The site addressed here, on a bacterial type II toxin-antitoxin system RelE/ParE family toxin, posed a problem of mixed chemistry. A binder had to cover a largely helical surface on which nonpolar side chains lay among lysines and glutamates, whose charges are costly to bury without a partner. The binder was a nanobody (VHH), and residues were numbered sequentially along each chain. All structures and binding changes were computed with a predictive model, and none was measured experimentally.

Target sequence: MRVFKYRLFEKWAKKQGIIDDDLKKAVFEIENGLCDANLGGHVYKKRISRSGEGKRGAYRILYFMKQGDTIIFAHGFAKNEKDNISKTELEGFKIMAKAFLNLSPVQMNALIDNNTLIGLAND

Starting nanobody: QLQLVESGGGLVQAGGSLRLSCTASGSTILMGWFRQGPGKEREFVAYIALFVGRTYYADSVKGRFTISRDNAKNTLYLQMNSLKSEDTAVYYCAAYGDVDDTSSQVWGKGTRVTVSS

Each trial made a substitution in the binder and compared the variant with the parent, meaning the best design up to that point.

In trial 1, Leu30Tyr in CDR1 was predicted to weaken binding. The leucine had rested against target Ile95 and Met96, whereas the tyrosine variant could not be placed reliably on the toxin. A larger ring with a polar tip may have fitted this nonpolar patch poorly, and the starting design remained the parent.

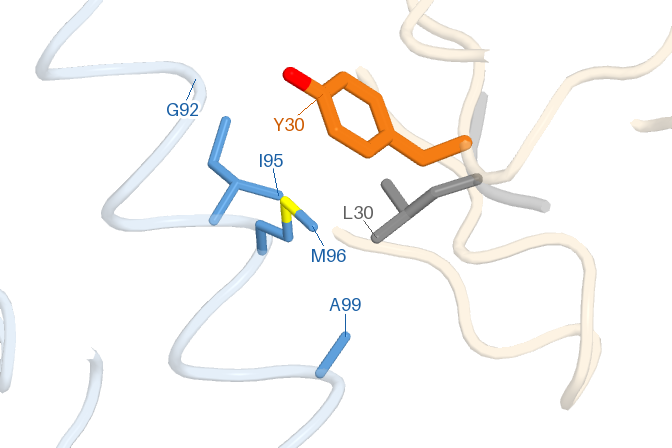
Leu30Tyr is shown with the old side chain in gray, the new one in orange, and target Gly92, Ile95, Met96 and Ala99 in blue. Dashes in these pictures mark polar contacts in a single prediction; the text counts only contacts that most of the models share.

Trial 2, Arg54Tyr in CDR2, gave a poorer predicted binder. The arginine had formed a hydrogen bond to the backbone of target Asn102. No dependable complex was obtained with tyrosine, so it was unclear whether the cost came from losing that bond or from accommodating a rigid ring.

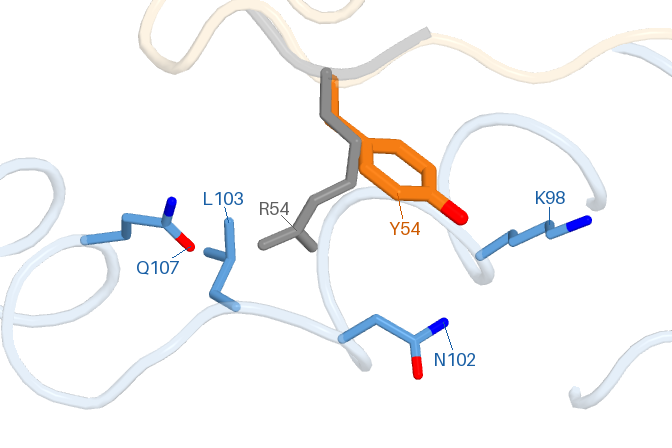
Arg54Tyr is overlaid on the parent's pose beside target Lys98, Asn102, Leu103 and Gln107.

With Phe51Ile in trial 3, the modelled interaction became weaker. This CDR2 phenylalanine had lain against a hydrophobic cluster of target Phe100, Leu103 and Leu111, and the variant's binding mode was uncertain. Because isoleucine is also nonpolar, the result suggested that the ring's size or shape mattered as well as its hydrophobicity.

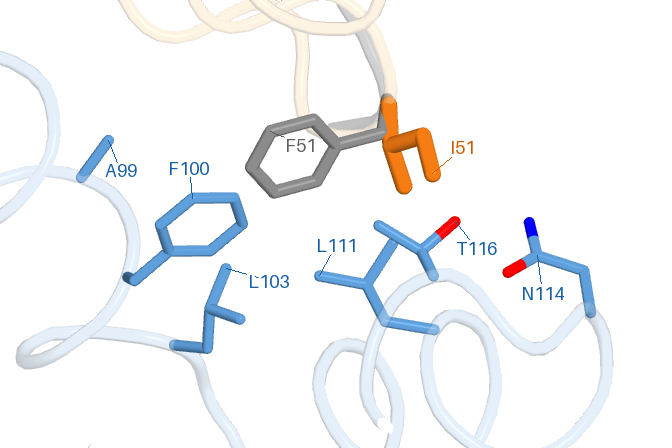
Phe51Ile is shown with target Ala99, Phe100, Leu103 and Leu111.

Trial 4 introduced Tyr47Glu, which was predicted to be harmful. The tyrosine, in the framework just before CDR2, had covered target Ile95, while the glutamate variant had no well-defined placement. A carboxylate would plausibly be a poor replacement for a ring against that aliphatic side chain.

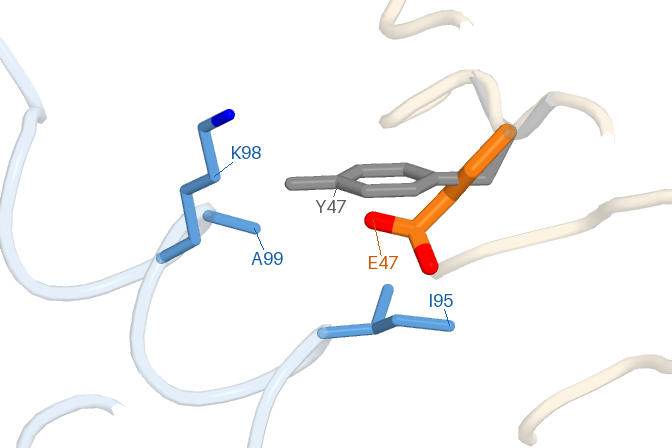
Tyr47Glu is overlaid on the parent's pose near target Ile95, Lys98 and Ala99.

In trial 5, Gly97Pro in CDR3 was predicted to strengthen binding greatly, and the variant became the parent. Direct contacts explained little, since glycine had only grazed target Tyr6 and proline only grazed Tyr6 and Leu8. Elsewhere, binder Leu30 and Tyr47 gained contact with target Gly92, and binder Phe34 moved from target Ile95 to Thr88. Binder Phe44 and Val52 lost their respective contacts with target Ile95 and Gln107. Proline restricts the backbone, so it may have held CDR3 in a shape that seated the nanobody better.

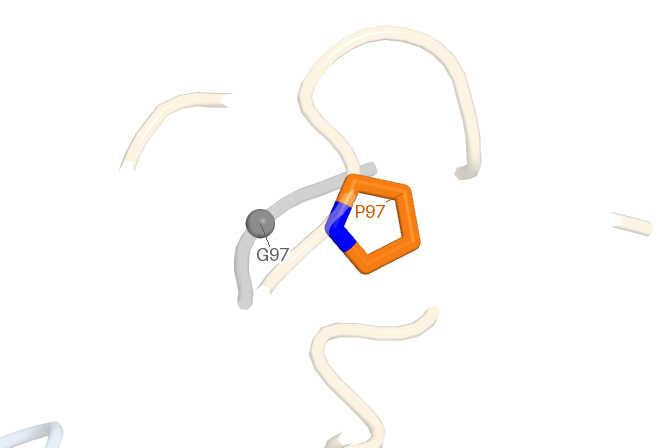
Gly97Pro is shown with the old binder overlaid on the new pose and no target residue near enough to draw.

Tyr96Phe, in trial 6, yielded a better predicted binder and was carried forward. The CDR3 tyrosine had contacted target Gly92, Phe93 and Met96 and made a hydrogen bond to the backbone of Glu89. Phenylalanine kept those nonpolar contacts and lay against Glu89, which gained a hydrogen bond from binder Ser104. The hydroxyl was apparently dispensable, perhaps because its bond did not repay the cost of removing it from water.

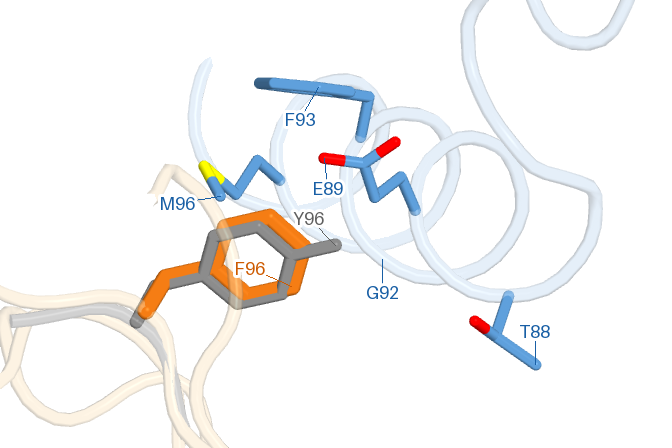
Tyr96Phe is shown among target Thr88, Glu89, Gly92, Phe93 and Met96.

In trial 7, Arg54Ser was predicted to be harmless but offered no advantage, so arginine was retained. In this parent it only skimmed target Lys98, Ala99, Asn102 and Gln107, and serine just reached Ala99. Binder Val52 and Tyr56 gained contacts with target Leu103 and Ala99, respectively, while binder Ser104 lost its bond to target Glu89. Taken with trial 2, this suggested a peripheral position that tolerated a small residue better than a ring, although the parents differed.

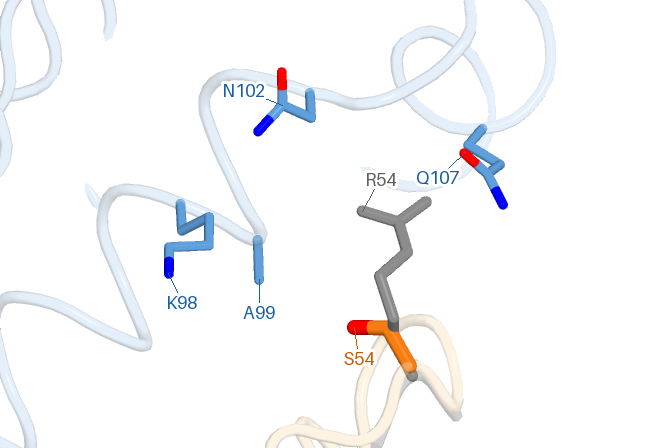
Arg54Ser is shown with target Lys98, Ala99, Asn102 and Gln107.

Tyr56Leu made the design much less likely to bind, by the model, in trial 8. The tyrosine, just beyond CDR2, had leaned on target Ile95 and Lys98, and no credible arrangement emerged with leucine. A broad ring can span both an isoleucine and the hydrocarbon stem of a lysine, which leucine may have been too short to do.

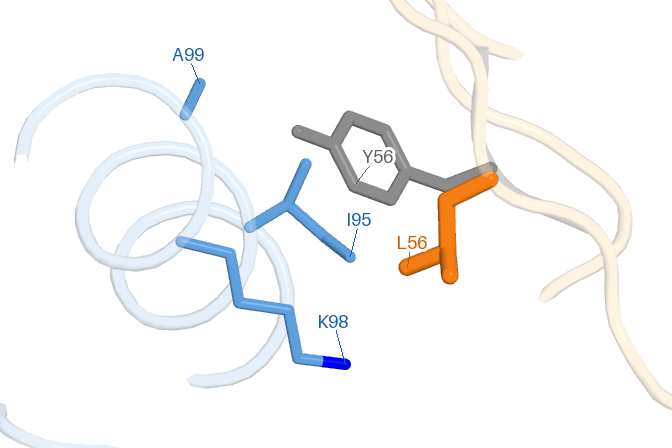
Tyr56Leu is overlaid on the parent's pose beside target Ile95, Lys98 and Ala99.

In trial 9, Phe51Thr was predicted to weaken binding severely. The parent's ring had engaged target Ala99, Phe100, Leu103 and Leu111, whereas the variant could not be positioned with confidence. As with isoleucine, a smaller, β-branched side chain probably left this cluster poorly covered.

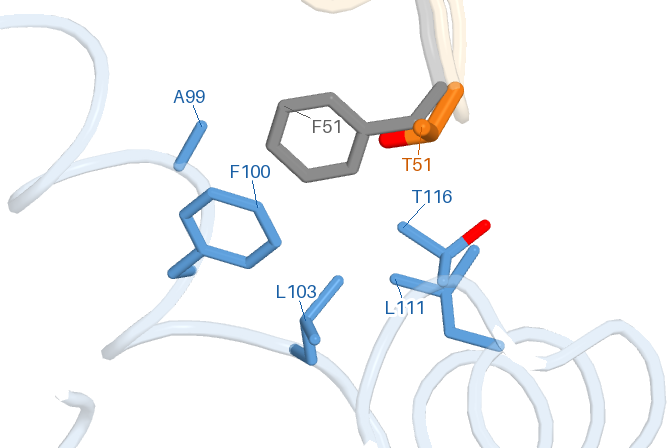
Phe51Thr is overlaid on the parent's pose near target Ala99, Phe100, Leu103 and Leu111.

Trial 10, Tyr56Gln, produced a far poorer predicted binder. Glutamine gave up the contact with target Ile95 and scarcely reached Lys98. Binder Phe34 picked up target Glu91, but binder Leu30 parted from target Gly92, and binder Phe96 and Ser104 from target Glu89. Neither an aliphatic nor a polar replacement had served at position 56, which pointed to a need for the flat aromatic surface.

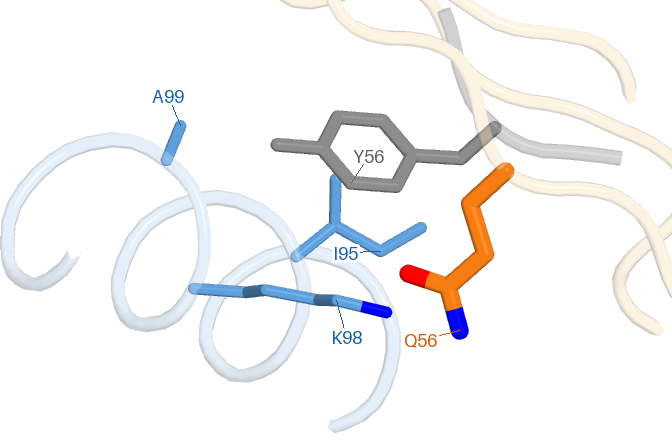
Tyr56Gln is shown with target Ile95, Lys98 and Ala99.

With Ser104Tyr in trial 11, the modelled interaction grew stronger, and the variant became the parent. This CDR3 position exchanged serine's hydrogen bond to target Glu89 for contact with His75 and Glu81, including a hydrogen bond to the latter. Binder Asp101 also came to rest against target Lys11. Tyrosine seemed to suit this polar region because it could reach the target's strand and loop while offering both a ring and a hydroxyl.

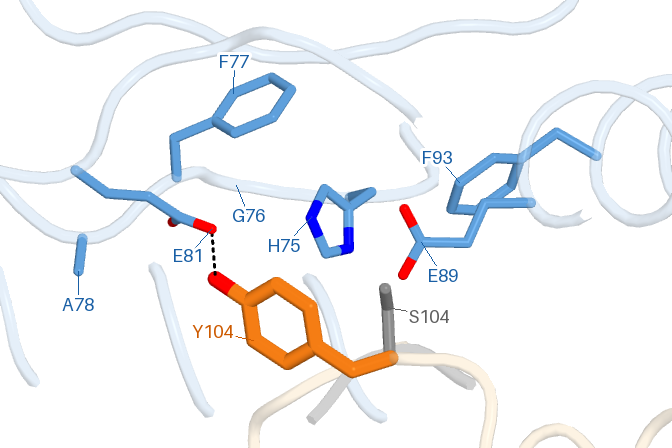
Ser104Tyr is shown with target residues including His75, Phe77, Glu81 and Glu89.

Ile29Phe, in trial 12, was predicted to be very harmful. The CDR1 isoleucine had touched target Tyr6 and Phe100, while phenylalanine kept Tyr6 but met Met96 in place of Phe100. A hydrogen bond gained between binder Arg54 and the backbone of target Asn102 did not compensate. The ring may have been the wrong shape, although so modest a change in contacts did not fully explain the size of the effect.

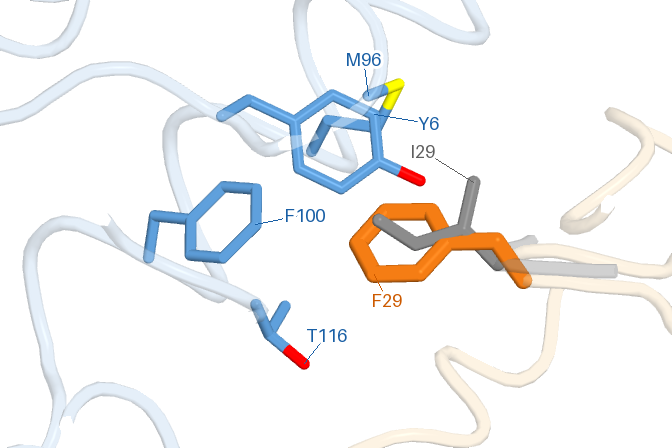
Ile29Phe is shown among target Tyr6, Met96, Phe100 and Thr116.

In trial 13, Tyr47His gave a much poorer predicted binder. Tyrosine had covered target Gly92 and Ile95, but histidine retained only Ile95. Binder Ile29, Leu30 and Phe96 also lost their respective contacts with target Phe100, Gly92 and Glu89, although binder Phe34 reached target Glu91 and binder Glu41 formed a salt bridge with target Lys87. Glycine leaves a shallow hollow on a helix, which the smaller, more polar ring probably filled less well.

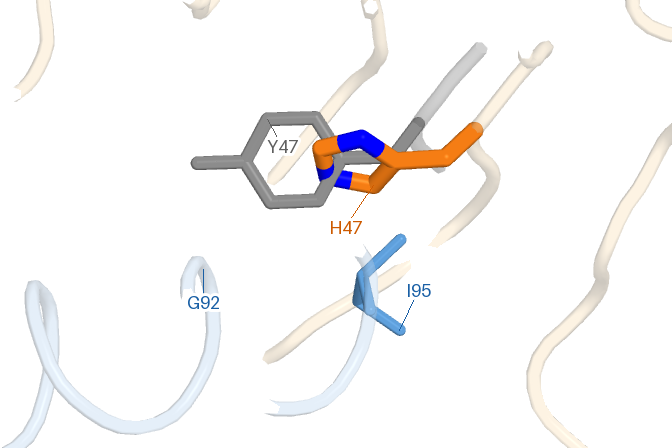
Tyr47His is shown beside target Gly92 and Ile95.

The modelled interaction became far weaker with Gln105Tyr in trial 14. The CDR3 glutamine had lain along target Thr88 and Glu89, hydrogen bonding to Thr88. Tyrosine instead met Gly92, and the nanobody shifted. Binder Leu30, Phe34 and Tyr56 lost contact with target Gly92, Thr88 and Ile95, respectively, while binder Phe34 and Asp100 reached target Ile95 and Lys11. The ring may have both removed a polar anchor and displaced other residues from the helix.

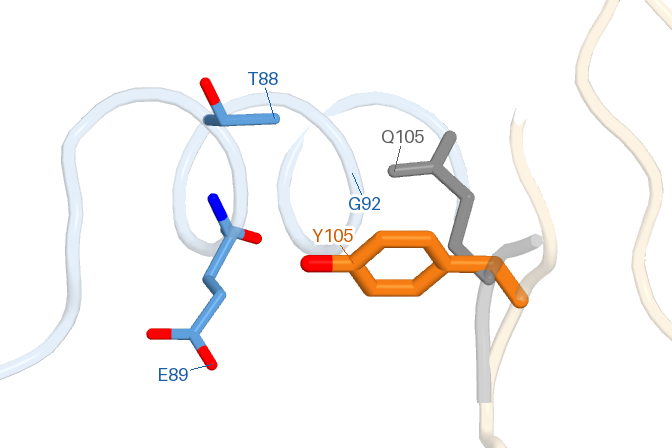
Gln105Tyr is shown near target Thr88, Glu89 and Gly92, with the old binder overlaid on the new pose.

In trial 15, Tyr104Gly left the design less likely to bind, by the model. The interactions with target His75 and Glu81 disappeared, leaving only a marginal approach to Glu89, and binder Asp101 no longer lay against target Lys11 and Lys15. A salt bridge from binder Glu41 to target Lys87 and a hydrogen bond from binder Gln105 to the backbone of target Thr88 did not offset this. The result supported the inference that tyrosine's reach was useful here.

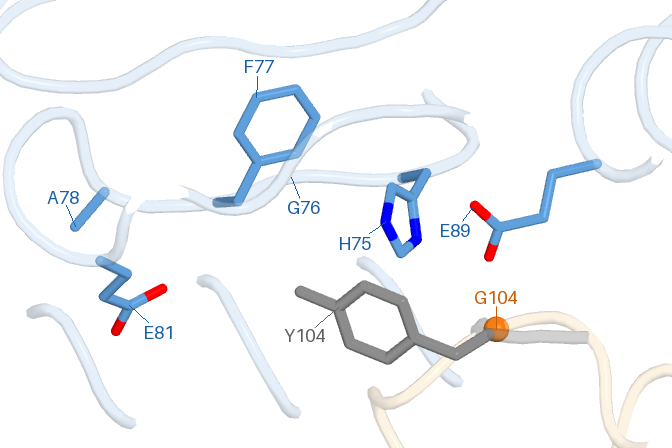
Tyr104Gly is shown with target residues including His75, Phe77, Glu81 and Glu89.

Trial 16, Asp98Lys in CDR3, was predicted to weaken binding sharply. Aspartate had only brushed target Tyr6, Arg7 and Leu8, and lysine made similarly slight contact with Asn114. Binder Leu30 lost its packing against target Gly92, as did binder Asp101 against target Lys11 and Lys15, while binder Glu41 paired with target Lys87 and binder Tyr104 met target Phe93. Reversing the charge near target Arg7 may have introduced repulsion and disturbed the loop, but the direct contacts did not establish this.

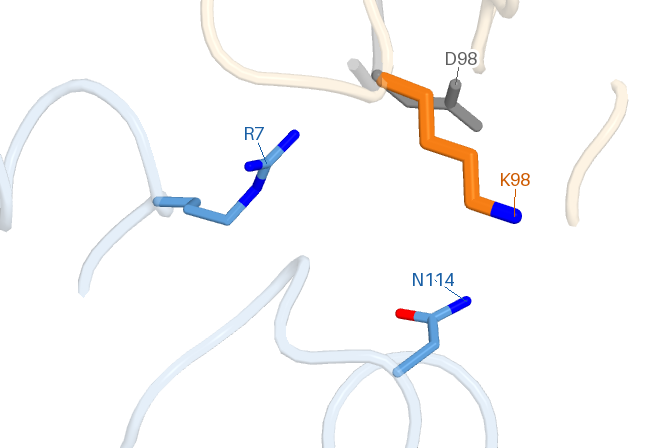
Asp98Lys is shown near target Arg7 and Asn114, with the old binder overlaid on the new pose.

In trial 17, Tyr47Arg was predicted to be strongly harmful. The parent's tyrosine had sat over target Gly92 and Ile95, whereas the variant yielded no trustworthy complex. Glutamate, histidine and arginine had all fared worse here, suggesting that this patch favored a large, mostly nonpolar ring over a charge of either sign.

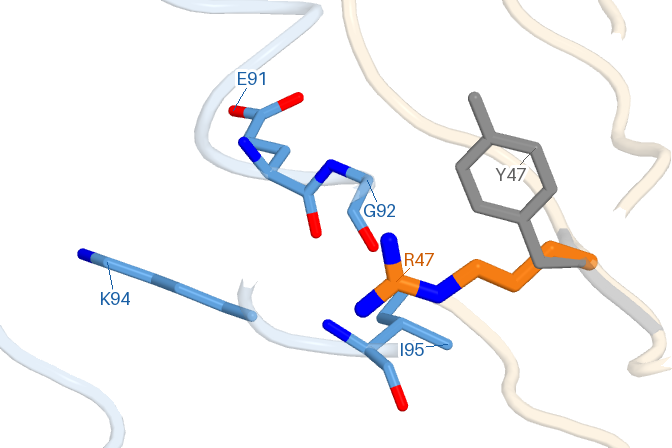
Tyr47Arg is overlaid on the parent's pose beside target Glu91, Gly92, Lys94 and Ile95.

The best design overall was Tyr96Phe/Gly97Pro/Ser104Tyr, a far better predicted binder than the starting nanobody, with a confidently modelled interface.

Final sequence: QLQLVESGGGLVQAGGSLRLSCTASGSTILMGWFRQGPGKEREFVAYIALFVGRTYYADSVKGRFTISRDNAKNTLYLQMNSLKSEDTAVYYCAAFPDVDDTSYQVWGKGTRVTVSS

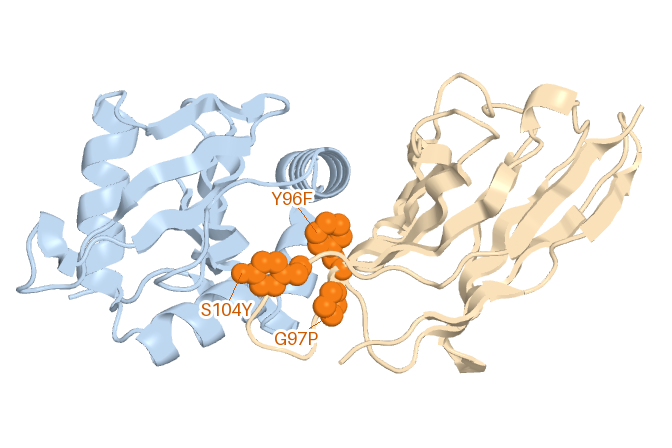
The whole final complex is shown with the target in pale blue, the binder in pale orange and the Tyr96Phe/Gly97Pro/Ser104Tyr side chains as orange spheres.

Taken together, the predictions favored closely fitted nonpolar coverage of the target helix bearing Gly92, Ile95 and Met96. On the binder, this meant aliphatic Leu30 and aromatic Tyr47, Tyr56 and Phe96, the last without a hydroxyl. Aliphatic Ile29 extended the coverage to target Tyr6 and Phe100, and the ring of binder Phe51 covered the cluster around target Leu103 and Leu111. In CDR3, the predictions favored proline at 97, probably for loop shape, and aspartate over lysine at 98. They also favored polar partners at the rim, with binder Tyr104 bonded to target Glu81 and binder Gln105 to target Thr88. Binder Asp101 formed a salt bridge with target Lys15, although no substitution tested it.

The predictions disfavored smaller or more polar replacements for the binder's rings at 47, 51 and 56, the aromatic residues tried at 29, 30, 54 and 105, and very small residues at 104. A salt bridge from binder Glu41 to target Lys87 appeared in several poorer predicted binders and did not make up for the packing they lost.